User: The target is a bacterial YCII-related domain-containing protein.

Target sequence: MKYLALIYSAPDAGPQPDSPEFGPYMAVWQSITDTYTNDGVMVAGEALQPVETATSIRIRNGKTELTDGPFAETKEHLGGFYMFECDTLDDAIRYAKMIPTTEHGTVEVRPIMTFE

Starting nanobody, numbered sequentially along its chain: QVQLQESGGGLVQPGGSLRLSCAASGSISSINVMGWYRQDPGKGRELVALIMSNGSTYYAGSVKGRFTISRDNAKNTVYLEMSSLKPEDTAVYYCNAVNKSGGIFFPFFWGQGTQVTVSS

Here is the predicted structure of the unmutated complex.
């Protein structure tokens, strides 16, 4: 079954390059990529450009409305995702917990609909 | 689609100096962090130094004060000046480029590695 792991973070959240935590933090980012590949669970993953590059689109009464920035005004913004293929939600959560963003932001895991 | 080409490795005596270079090419518009990792046989890669496109740097504690990372943005090239080299610095050194966007560090791109050996 496929699961989407949506990664949300506030701007400038997490260890900064001049902090002692930065090295271990980067090491985790590197190691999870290897783990996901070696375990054969990563279907896809992408990082998004900054929220300032977003365009939000809606149509009301036949009129198109375009807005710069993300639709939701929140403190934590969608920064990217992984798509996992694994047997259970518990497995998907286990892989998602490895993502460093869980320490300073949020990772949302959601099952992807399947049609047989 | 990103190629990283390393140079400058070699054999040097303790206390000596080396300069590593890494040129990036290909689909590089999304790369905003470059740096160096090193690896002993049978171990994972250890982060040595990073440089961001805005000039911010990070150094591992074991190399801070001895190594200097710099970047030529016009050439998309990163340099590692290594001085006061120790036998413990012996490793394969890998150039790294990584995308940082939206608060995440993905994907990682790697060079083929260059051997640095510090021995008498």
């Amino acid at each position: 079954m496929k699961y989407l792991a949506l990664i949300y973070s506030a701007p400038d959240a997490g260890p900064q390059p001049d902090s002692p935590e930065f090295g271990p933090y980067m090491a985790v980012w590197q190691s999870i990529t290897d783990t996901y590949t070696n375990d054969g669970v990563m279907v896809a993953g992408e990082a998004l450009q900054p929220v300032e590059t977003a365009t939000s689109i809606r149509i009301r009464n036949g009129k198109t409305e375009l807005t710069d920035g993300p639709f939701a005004e929140t403190k934590e913004h969608l920064g990217g995702f992984y798509m996992f293929e694994c047997d259970t939600l518990d497995d998907a959560i286990r892989y998602a917990k490895m993502i460093p963003t869980t320490e300073h932001g949020t990772v949302e895991v959601r099952p992807i609909m399947t049609f047989e | 689609q990103v190629q990283l080409q390393e140079s400058g490795g070699g054999l040097v005596q303790p206390g000596g100096s080396l300069r590593l270079s890494c040129a990036a090419s290909g689909s590089i518009s999304s790369i905003n962090v470059m740096g160096w990792y090193r690896q002993d046989p049978g171990k994972g890669r250890e982060l040595v130094a990073l440089i961001m496109s805005n000039g911010s740097t990070y150094y591992a504690g074991s190399v801070k004060g001895r190594f200097t990372i710099s970047r030529d943005n016009a050439k998309n090239t990163v340099y590692l000046e290594m001085s006061s080299l120790k036998p413990e610095d012996t490793a394969v050194y890998y150039c790294n480029a990584v995308n940082k966007s939206g608060g995440i560090f993905f994907p990682f791109f790697w060079g083929q590695g260059t051997q640095v050996t510090v021995s008498s």

Expert: Every structure and outcome here is a prediction, and none rests on a binding measurement.

User: What happens if the nanobody's Tyr58 goes to Gln and Ser101 to Trp?

Expert: The modelled interaction gets weaker, so the starting sequence remains the working design. Tyr58, in CDR2, lies against the target's Phe22 and Gly23 and hydrogen bonds to the Gly23 backbone. Ser101, in CDR3, bonds to the backbone of target Leu48 and touches Gln49. The variant has no reliable placement, so its contacts are unknown. Losing the ring or crowding the serine's site could each be responsible.

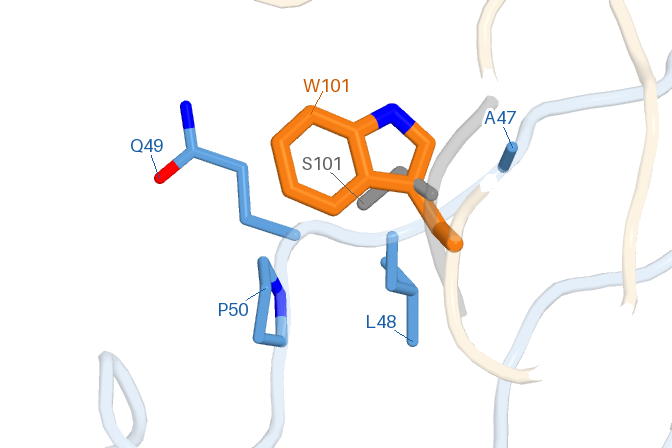
Ser101 to Trp near target Leu48 and Gln49, with the old side chain gray, the new one orange and target residues blue. These views use one predicted model apiece and draw its polar contacts as dashes; the text goes by what most predictions agree on, which may be fewer bonds.

User: What about Gly103 to Ala with Phe105 to Leu, both in CDR3?

Expert: The calculation disfavors the pair, and it is dropped. Phe105 nestles among the target's Phe22, Tyr25, Met26 and Trp29. Leucine keeps these contacts except Phe22, which the binder's Tyr58 also loses and its Lys100 picks up. Ala103 forms a backbone hydrogen bond to target Tyr25, which glycine only grazes. An aromatic ring may suit this aromatic patch better than leucine, though the alanine could also be costly.

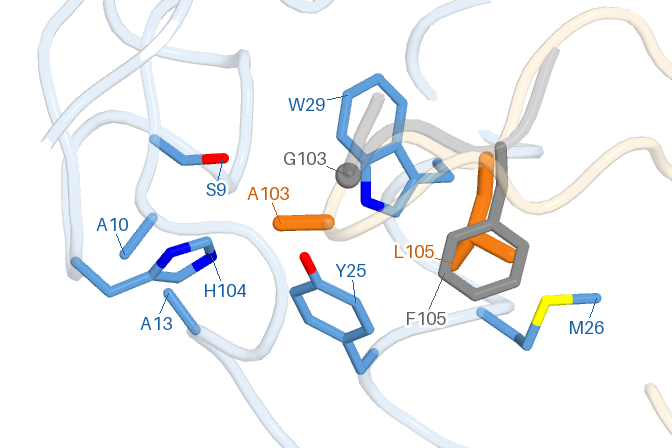
Gly103 to Ala and Phe105 to Leu, with target Tyr25, Met26 and Trp29.

User: And Met52 to Leu, in CDR2?

Expert: The prediction is essentially unchanged, so methionine stays. Met52 rests against target Pro17, and leucine keeps that contact while also reaching Phe22. Both are hydrophobic and similar in size, which probably makes them interchangeable here.

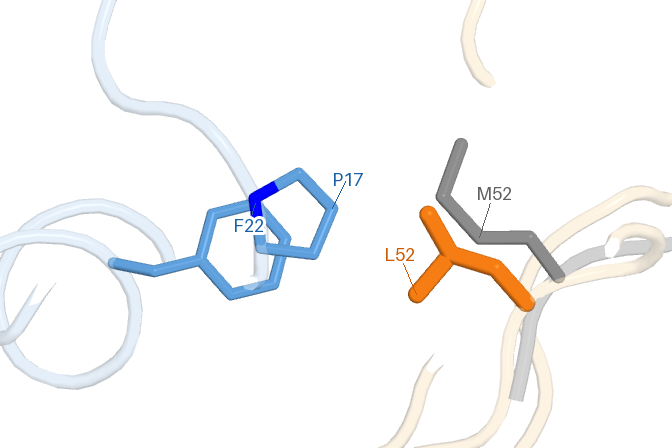
Met52 to Leu beside target Pro17 and Phe22.

User: How does Ser101 to Lys fare?

Expert: It comes out about level and is not kept. Lysine trades the hydrogen bond to target Leu48 for contact with Ala47, and still touches Gln49. Elsewhere, the binder's Leu47 reaches target Ala27, Met52 reaches Phe22, and Tyr58 shifts from Phe22 to Pro24. These new contacts may offset the missing bond.

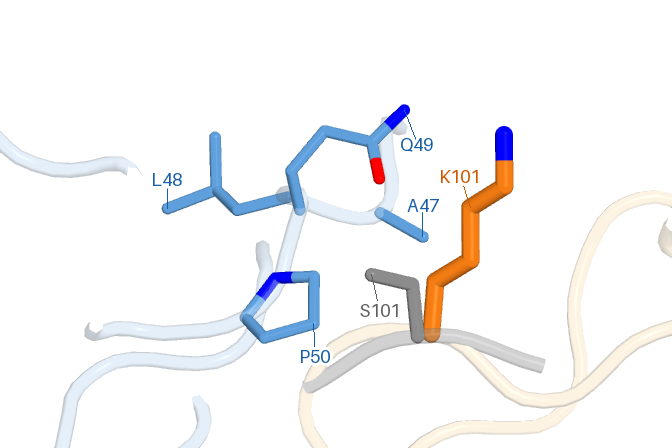
Ser101 to Lys beside target Ala47, Leu48 and Gln49.

User: And Ser101 to His?

Expert: The calculation has no clear preference, so serine stays. Histidine leans on target Ala47 and Leu48 without serine's hydrogen bond, and the binder's Met52 and Tyr58 rearrange as they do with lysine. In this design, at least, that bond appears replaceable.

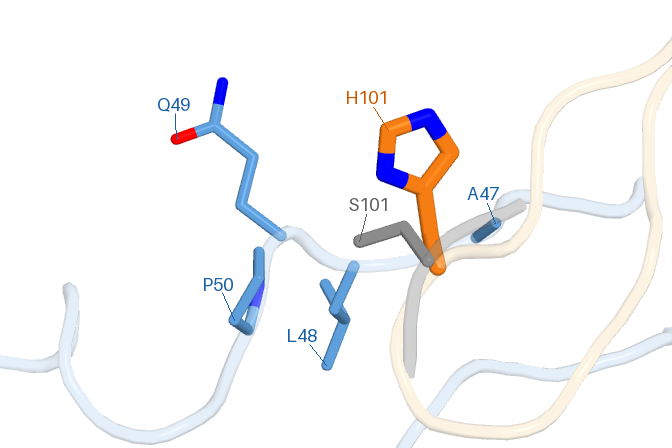
Ser101 to His beside target Ala47 and Leu48.

User: What do Ile31 to Leu and Asn99 to Lys do together?

Expert: They bring neither a predicted gain nor a loss, and are left out. Position 31, in CDR1, makes no lasting contact with either side chain. Asn99, in CDR3, only brushes target Ala47, and lysine finds no steady partner. Around target Phe22, the binder's Val33 and Met52 gain contact as Leu50 and Tyr58 lose it. Both mutations probably lie too far toward the edge to matter much.

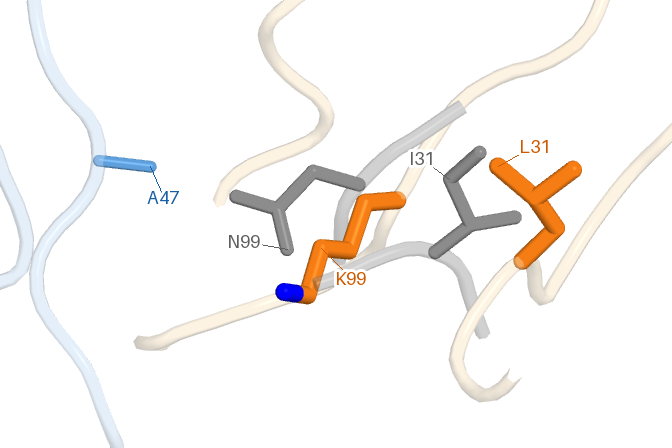
Ile31 to Leu and Asn99 to Lys, with target Ala47.

User: Suppose Ser101 goes to Leu and Ile104 to Tyr?

Expert: That is a predicted loss, and the working design stands. Ile104, in CDR3, tucks between the target's Ile7, Trp29, Ala47 and Gly80, a largely nonpolar site. Tyrosine may be too long or polar for it, and leucine cannot make Ser101's side-chain hydrogen bond. The variant cannot be positioned with confidence, so neither explanation can be checked.

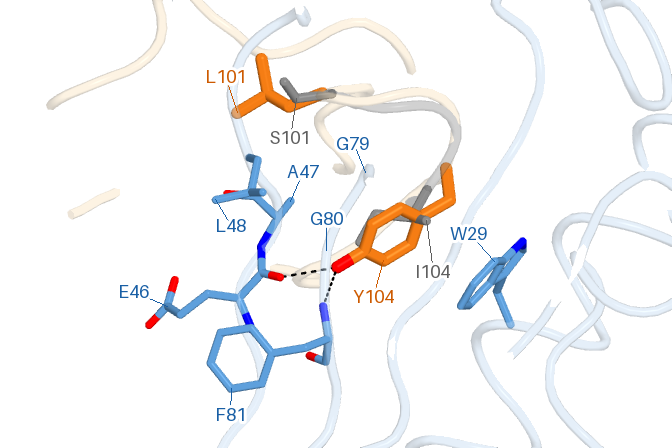
Ser101 to Leu and Ile104 to Tyr, with target Trp29, Ala47, Leu48 and Gly80.

User: What does the step with Tyr58 to Trp and Ile104 to Val do?

Expert: The modelled interaction gets stronger, and both mutations enter the working design. Trp58 hydrogen bonds to the backbone of target Pro20 instead of Gly23, and covers Pro20, Gly23 and Pro24. Val104 keeps the target's Ile7, Trp29 and Ala47, exchanging Gly80 for Gly79. The binder's Val33 and Met52 also meet target Phe22, and Ser56 meets Asp18. A broad indole plausibly suits the proline and glycine surface, while valine remains compact and nonpolar, but their contributions cannot be separated.

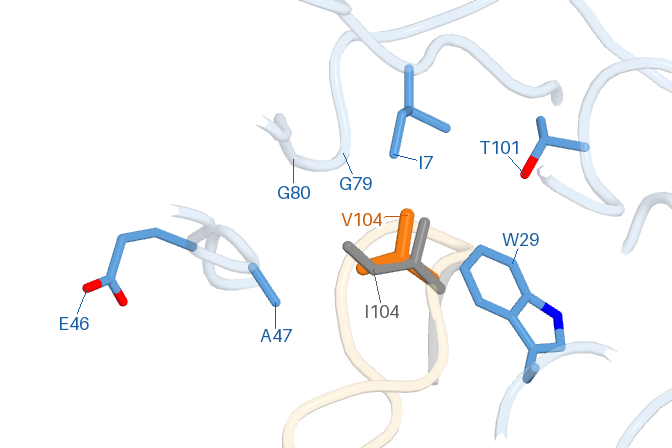
Ile104 to Val among target Ile7, Trp29, Ala47 and Gly79.

User: Does Val98 to Ile, in CDR3, change anything?

Expert: The calculation rates it about the same, so valine stays. Either side chain touches target Met26, and the extra carbon finds no new partner. The binder's Lys100 reaches target Pro50, while a backbone bond from Gly102 to target Leu48 replaces the one from Ser101, apparently an even exchange.

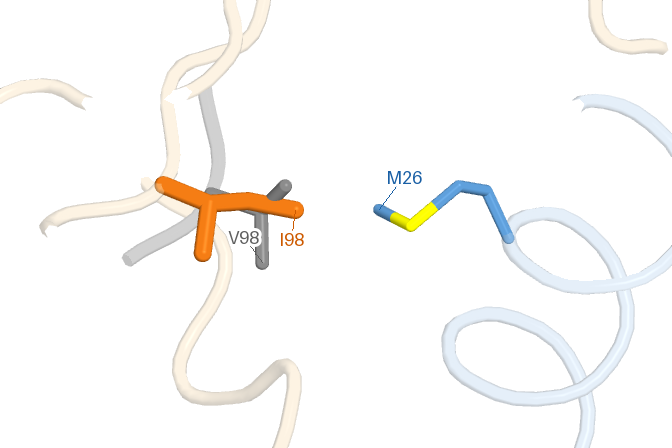
Val98 to Ile beside target Met26.

User: How about Val33 to Phe with Phe106 to Trp?

Expert: This pair is favored by the calculation and is carried forward. In CDR1, Phe33 extends valine's contact with target Phe22 to Met26. In CDR3, Trp106 keeps the target's Gly45, Glu46 and Tyr82 and trades Trp29 and Ala47 for Thr33 and Met42. It also hydrogen bonds to the Gly45 backbone, which a phenyl ring cannot do.

Backbone hydrogen bonds appear from the binder's Gly102 to target Leu48 and from Phe105 to Tyr82, and Phe108 reaches target Thr33. The binder's Ser56 loses Pro17 and Asp18, and Trp58 keeps its bond to Pro20 but no longer rests on it. Larger rings and a better anchored CDR3 could explain the result, though neither mutation is tested alone.

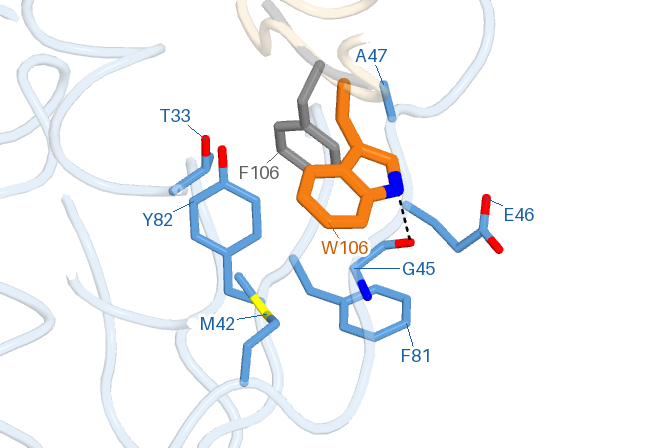
Phe106 to Trp near target Thr33, Met42, Gly45 and Tyr82.

User: What follows from Trp58 to Ser and Ser101 to Met?

Expert: A large predicted loss follows, and both are discarded. Serine is too small to cover the target's Gly23 and Pro24 as Trp58 does, and methionine lacks the hydroxyl for bonding to Leu48. No dependable arrangement emerges for the complex, so these are only inferences from the old contacts.

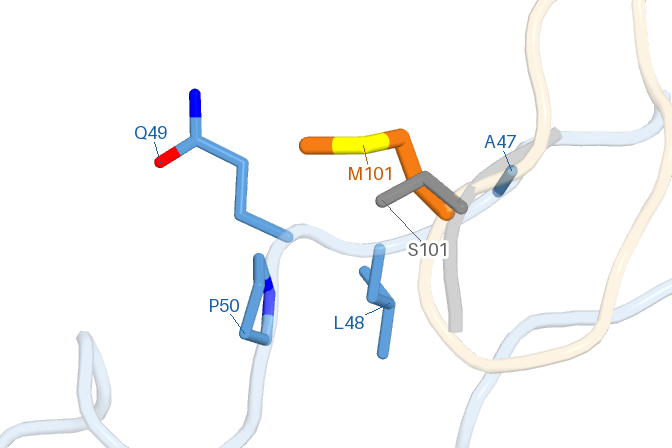
Ser101 to Met near target Ala47, Leu48, Gln49 and Pro50.

User: And Phe33 back to Val, with Ser101 to Ile?

Expert: The modelled interaction gets much weaker, so the working design is unchanged. Val33 loses target Phe22 and hardly reaches Met26, although the binder's Phe108 now touches Met26. Ile101 lies along target Leu48, Gln49 and Pro50, but the bonds to Leu48 from both position 101 and Gly102 vanish. The lost ring and the lost bonds may both contribute.

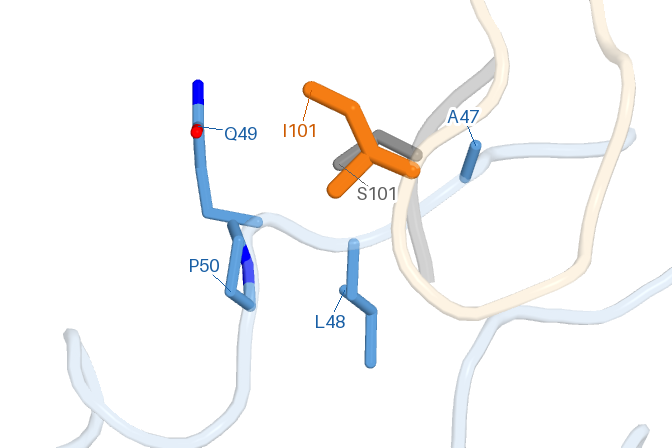
Ser101 to Ile beside target Leu48, Gln49 and Pro50.

User: What about Asn99 to Ile with Ser101 to Trp?

Expert: The calculation strongly disfavors them, and neither is kept. Ile99 lacks even asparagine's faint contact with target Ala47. Trp101 spreads over target Ala47, Leu48 and Gln49, and the binder's Phe33 gains Pro17. However, hydrogen bonds disappear along CDR3: from positions 101 and 102 to target Leu48, from Phe105 to Tyr82, and from Trp106 to Gly45. This suggests the pair displaces the loop, at a cost that added surface cannot repay.

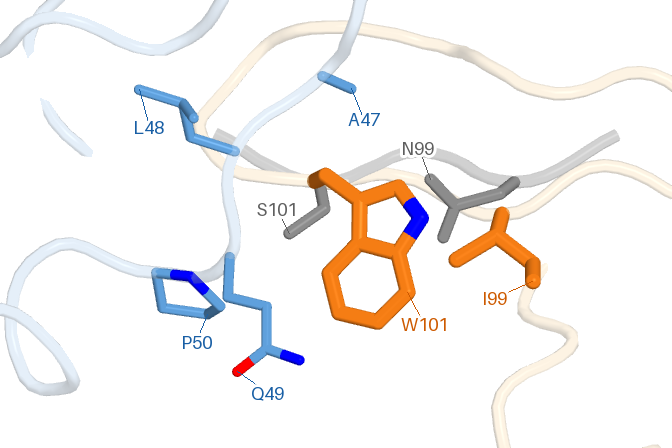
Asn99 to Ile and Ser101 to Trp, with target Ala47, Leu48 and Gln49.

User: How do Gly102 to Asn and Gly103 to Phe turn out?

Expert: They give a large predicted loss, so the glycines stay. Asn102 loses the backbone bond to target Leu48 and only skims Gln49, Pro50 and Val51. Phe103 presses against the target's Ile7, Tyr8, Ser9, Gly79 and Thr101, where glycine makes little contact. The binder's Ser101 gains a bond to the Gln49 backbone, but Phe105 loses its bond to Tyr82. The loop may need glycine's small size or backbone freedom at one or both positions.

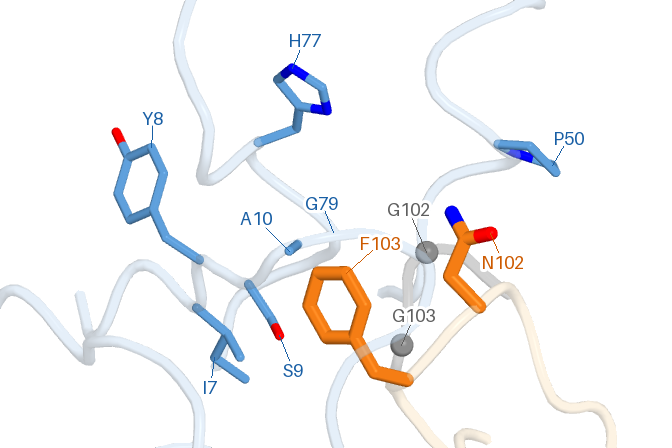
Gly102 to Asn and Gly103 to Phe, with target Ile7, Tyr8, Ser9, Pro50 and Gly79.

User: What does Phe108 to Trp, in CDR3, do?

Expert: It yields a predicted gain and joins the working design. Tryptophan keeps phenylalanine's contacts with the target's Trp29, Gln30 and Thr33 and adds Met26. The binder's framework Arg45 forms a salt bridge with target Asp34. Its Val104 gains target Tyr82 while losing Trp29 and Gly79, and Val98 loses Met26. This mutation comes alone, so it earns the credit, perhaps because the wider ring covers more of the helix and settles the framework against it.

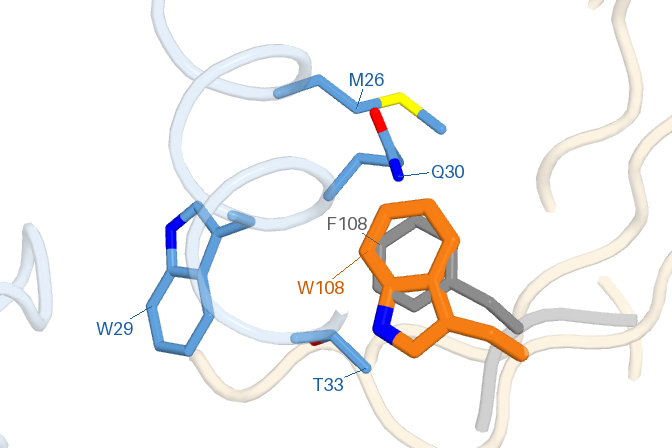
Phe108 to Trp against target Met26, Trp29, Gln30 and Thr33.

User: And Met52 to Phe with Asn96 to Leu?

Expert: The pair is heavily disfavored in the prediction and is set aside. Met52 touches target Pro17 and Phe22, while Asn96, at the base of CDR3, only grazes Met26. Leucine is tolerated at 52 in an earlier design, so a rigid ring might fit less well, or replacing Asn96 might disturb the loop. The variant's placement is too uncertain to tell.

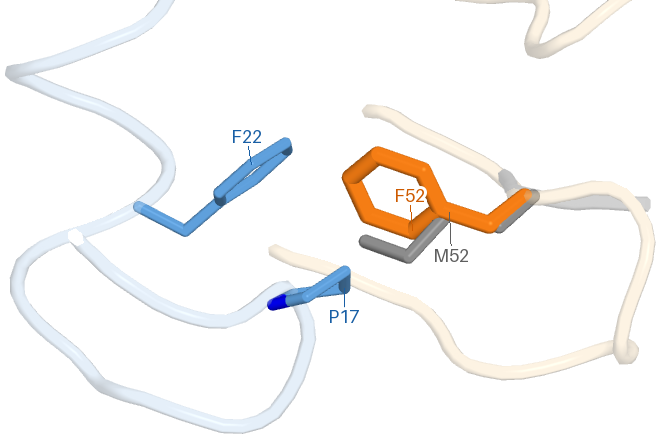
Met52 to Phe, laid onto the earlier design's pose, near target Pro17 and Phe22.

User: What happens with Ser101 to Gln?

Expert: The modelled interaction weakens, and serine is retained. Glutamine loses the bond to the backbone of target Leu48 and makes only glancing contact with Ala47, Leu48, Gln49, Pro50 and Gly79. Lysine and histidine give up that bond without penalty in the starting design, but they make firmer contacts. Glutamine may offer too little in return, or the loop may now be less tolerant.

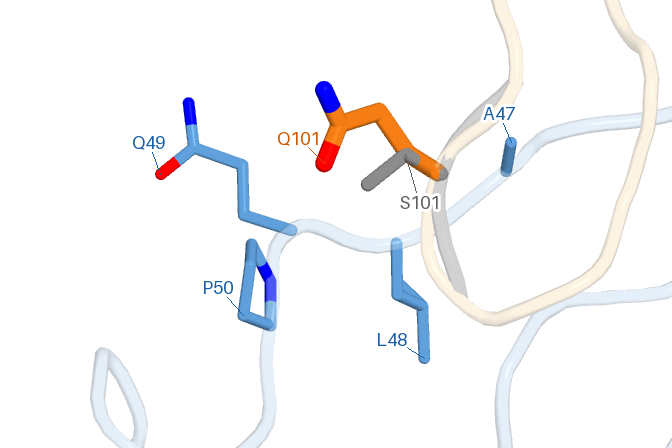
Ser101 to Gln near target Ala47, Leu48, Gln49 and Pro50.

User: And Phe33 to Lys?

Expert: The predicted loss is large, so phenylalanine stays. Its ring sits against the target's Phe22 and Met26, and a charged amine is probably a poor partner for those hydrophobic side chains. The calculation finds no trustworthy position for the variant, leaving lysine's contacts unknown.

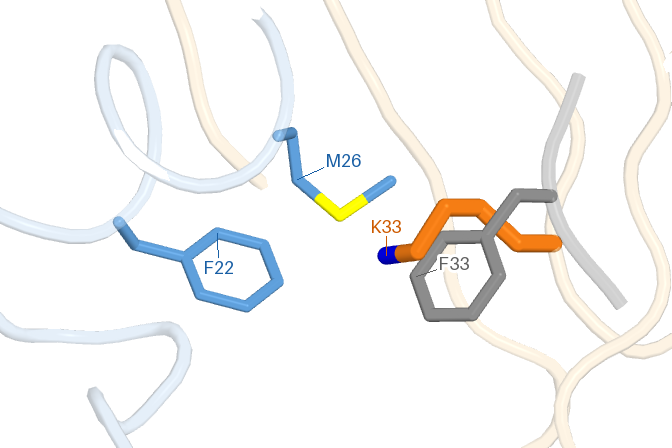
Phe33 to Lys near target Phe22 and Met26.

User: Which design is best overall, and what does this target want from a binder?

Expert: The best is the working design carrying Val33 to Phe, Tyr58 to Trp, Ile104 to Val, Phe106 to Trp and Phe108 to Trp. Its modelled interaction is much stronger than the starting design's, and its interface is predicted with confidence.

Final sequence: QVQLQESGGGLVQPGGSLRLSCAASGSISSINFMGWYRQDPGKGRELVALIMSNGSTWYAGSVKGRFTISRDNAKNTVYLEMSSLKPEDTAVYYCNAVNKSGGVFWPWFWGQGTQVTVSS

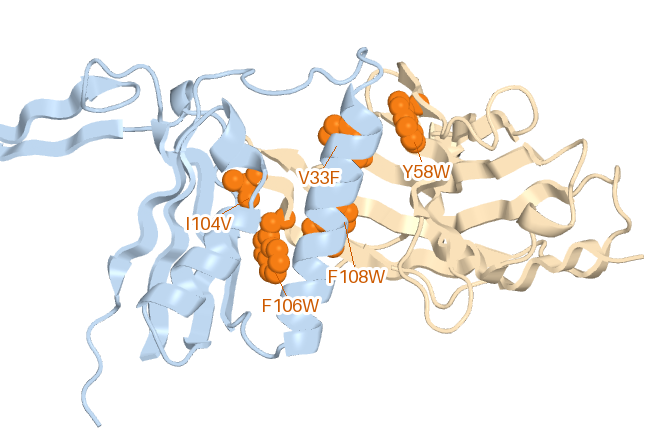
The final complex, with the target pale blue, the binder pale orange and side chains that differ from the start as orange spheres.

The predictions favor aromatic side chains along the target's helical face from Phe22 to Thr33, supplied by the binder's Phe33, Trp58, Phe105 and Trp108. The binder's Leu47, Leu50 and Met52 add nonpolar contact, and its Arg45 pairs with target Asp34. Against the target's strands, they favor a compact hydrophobic residue at binder position 104 and tryptophan at 106. Trp58 and Trp106 each combine a broad ring with a hydrogen bond to the target's backbone.

They also favor keeping the binder's Ser101, Gly102 and Gly103, which form a small, flexible stretch bonded to target Leu48. They disfavor lysine at 33 and glutamine at 101. Combinations that remove the ring at 33, 58 or 105, put a large hydrophobic residue at 101, or enlarge 102 to 104 also fare worse, though individual blame is uncertain there. Extra bulk is favored where CDR3 keeps its hydrogen bonds, and disfavored where it comes at their expense.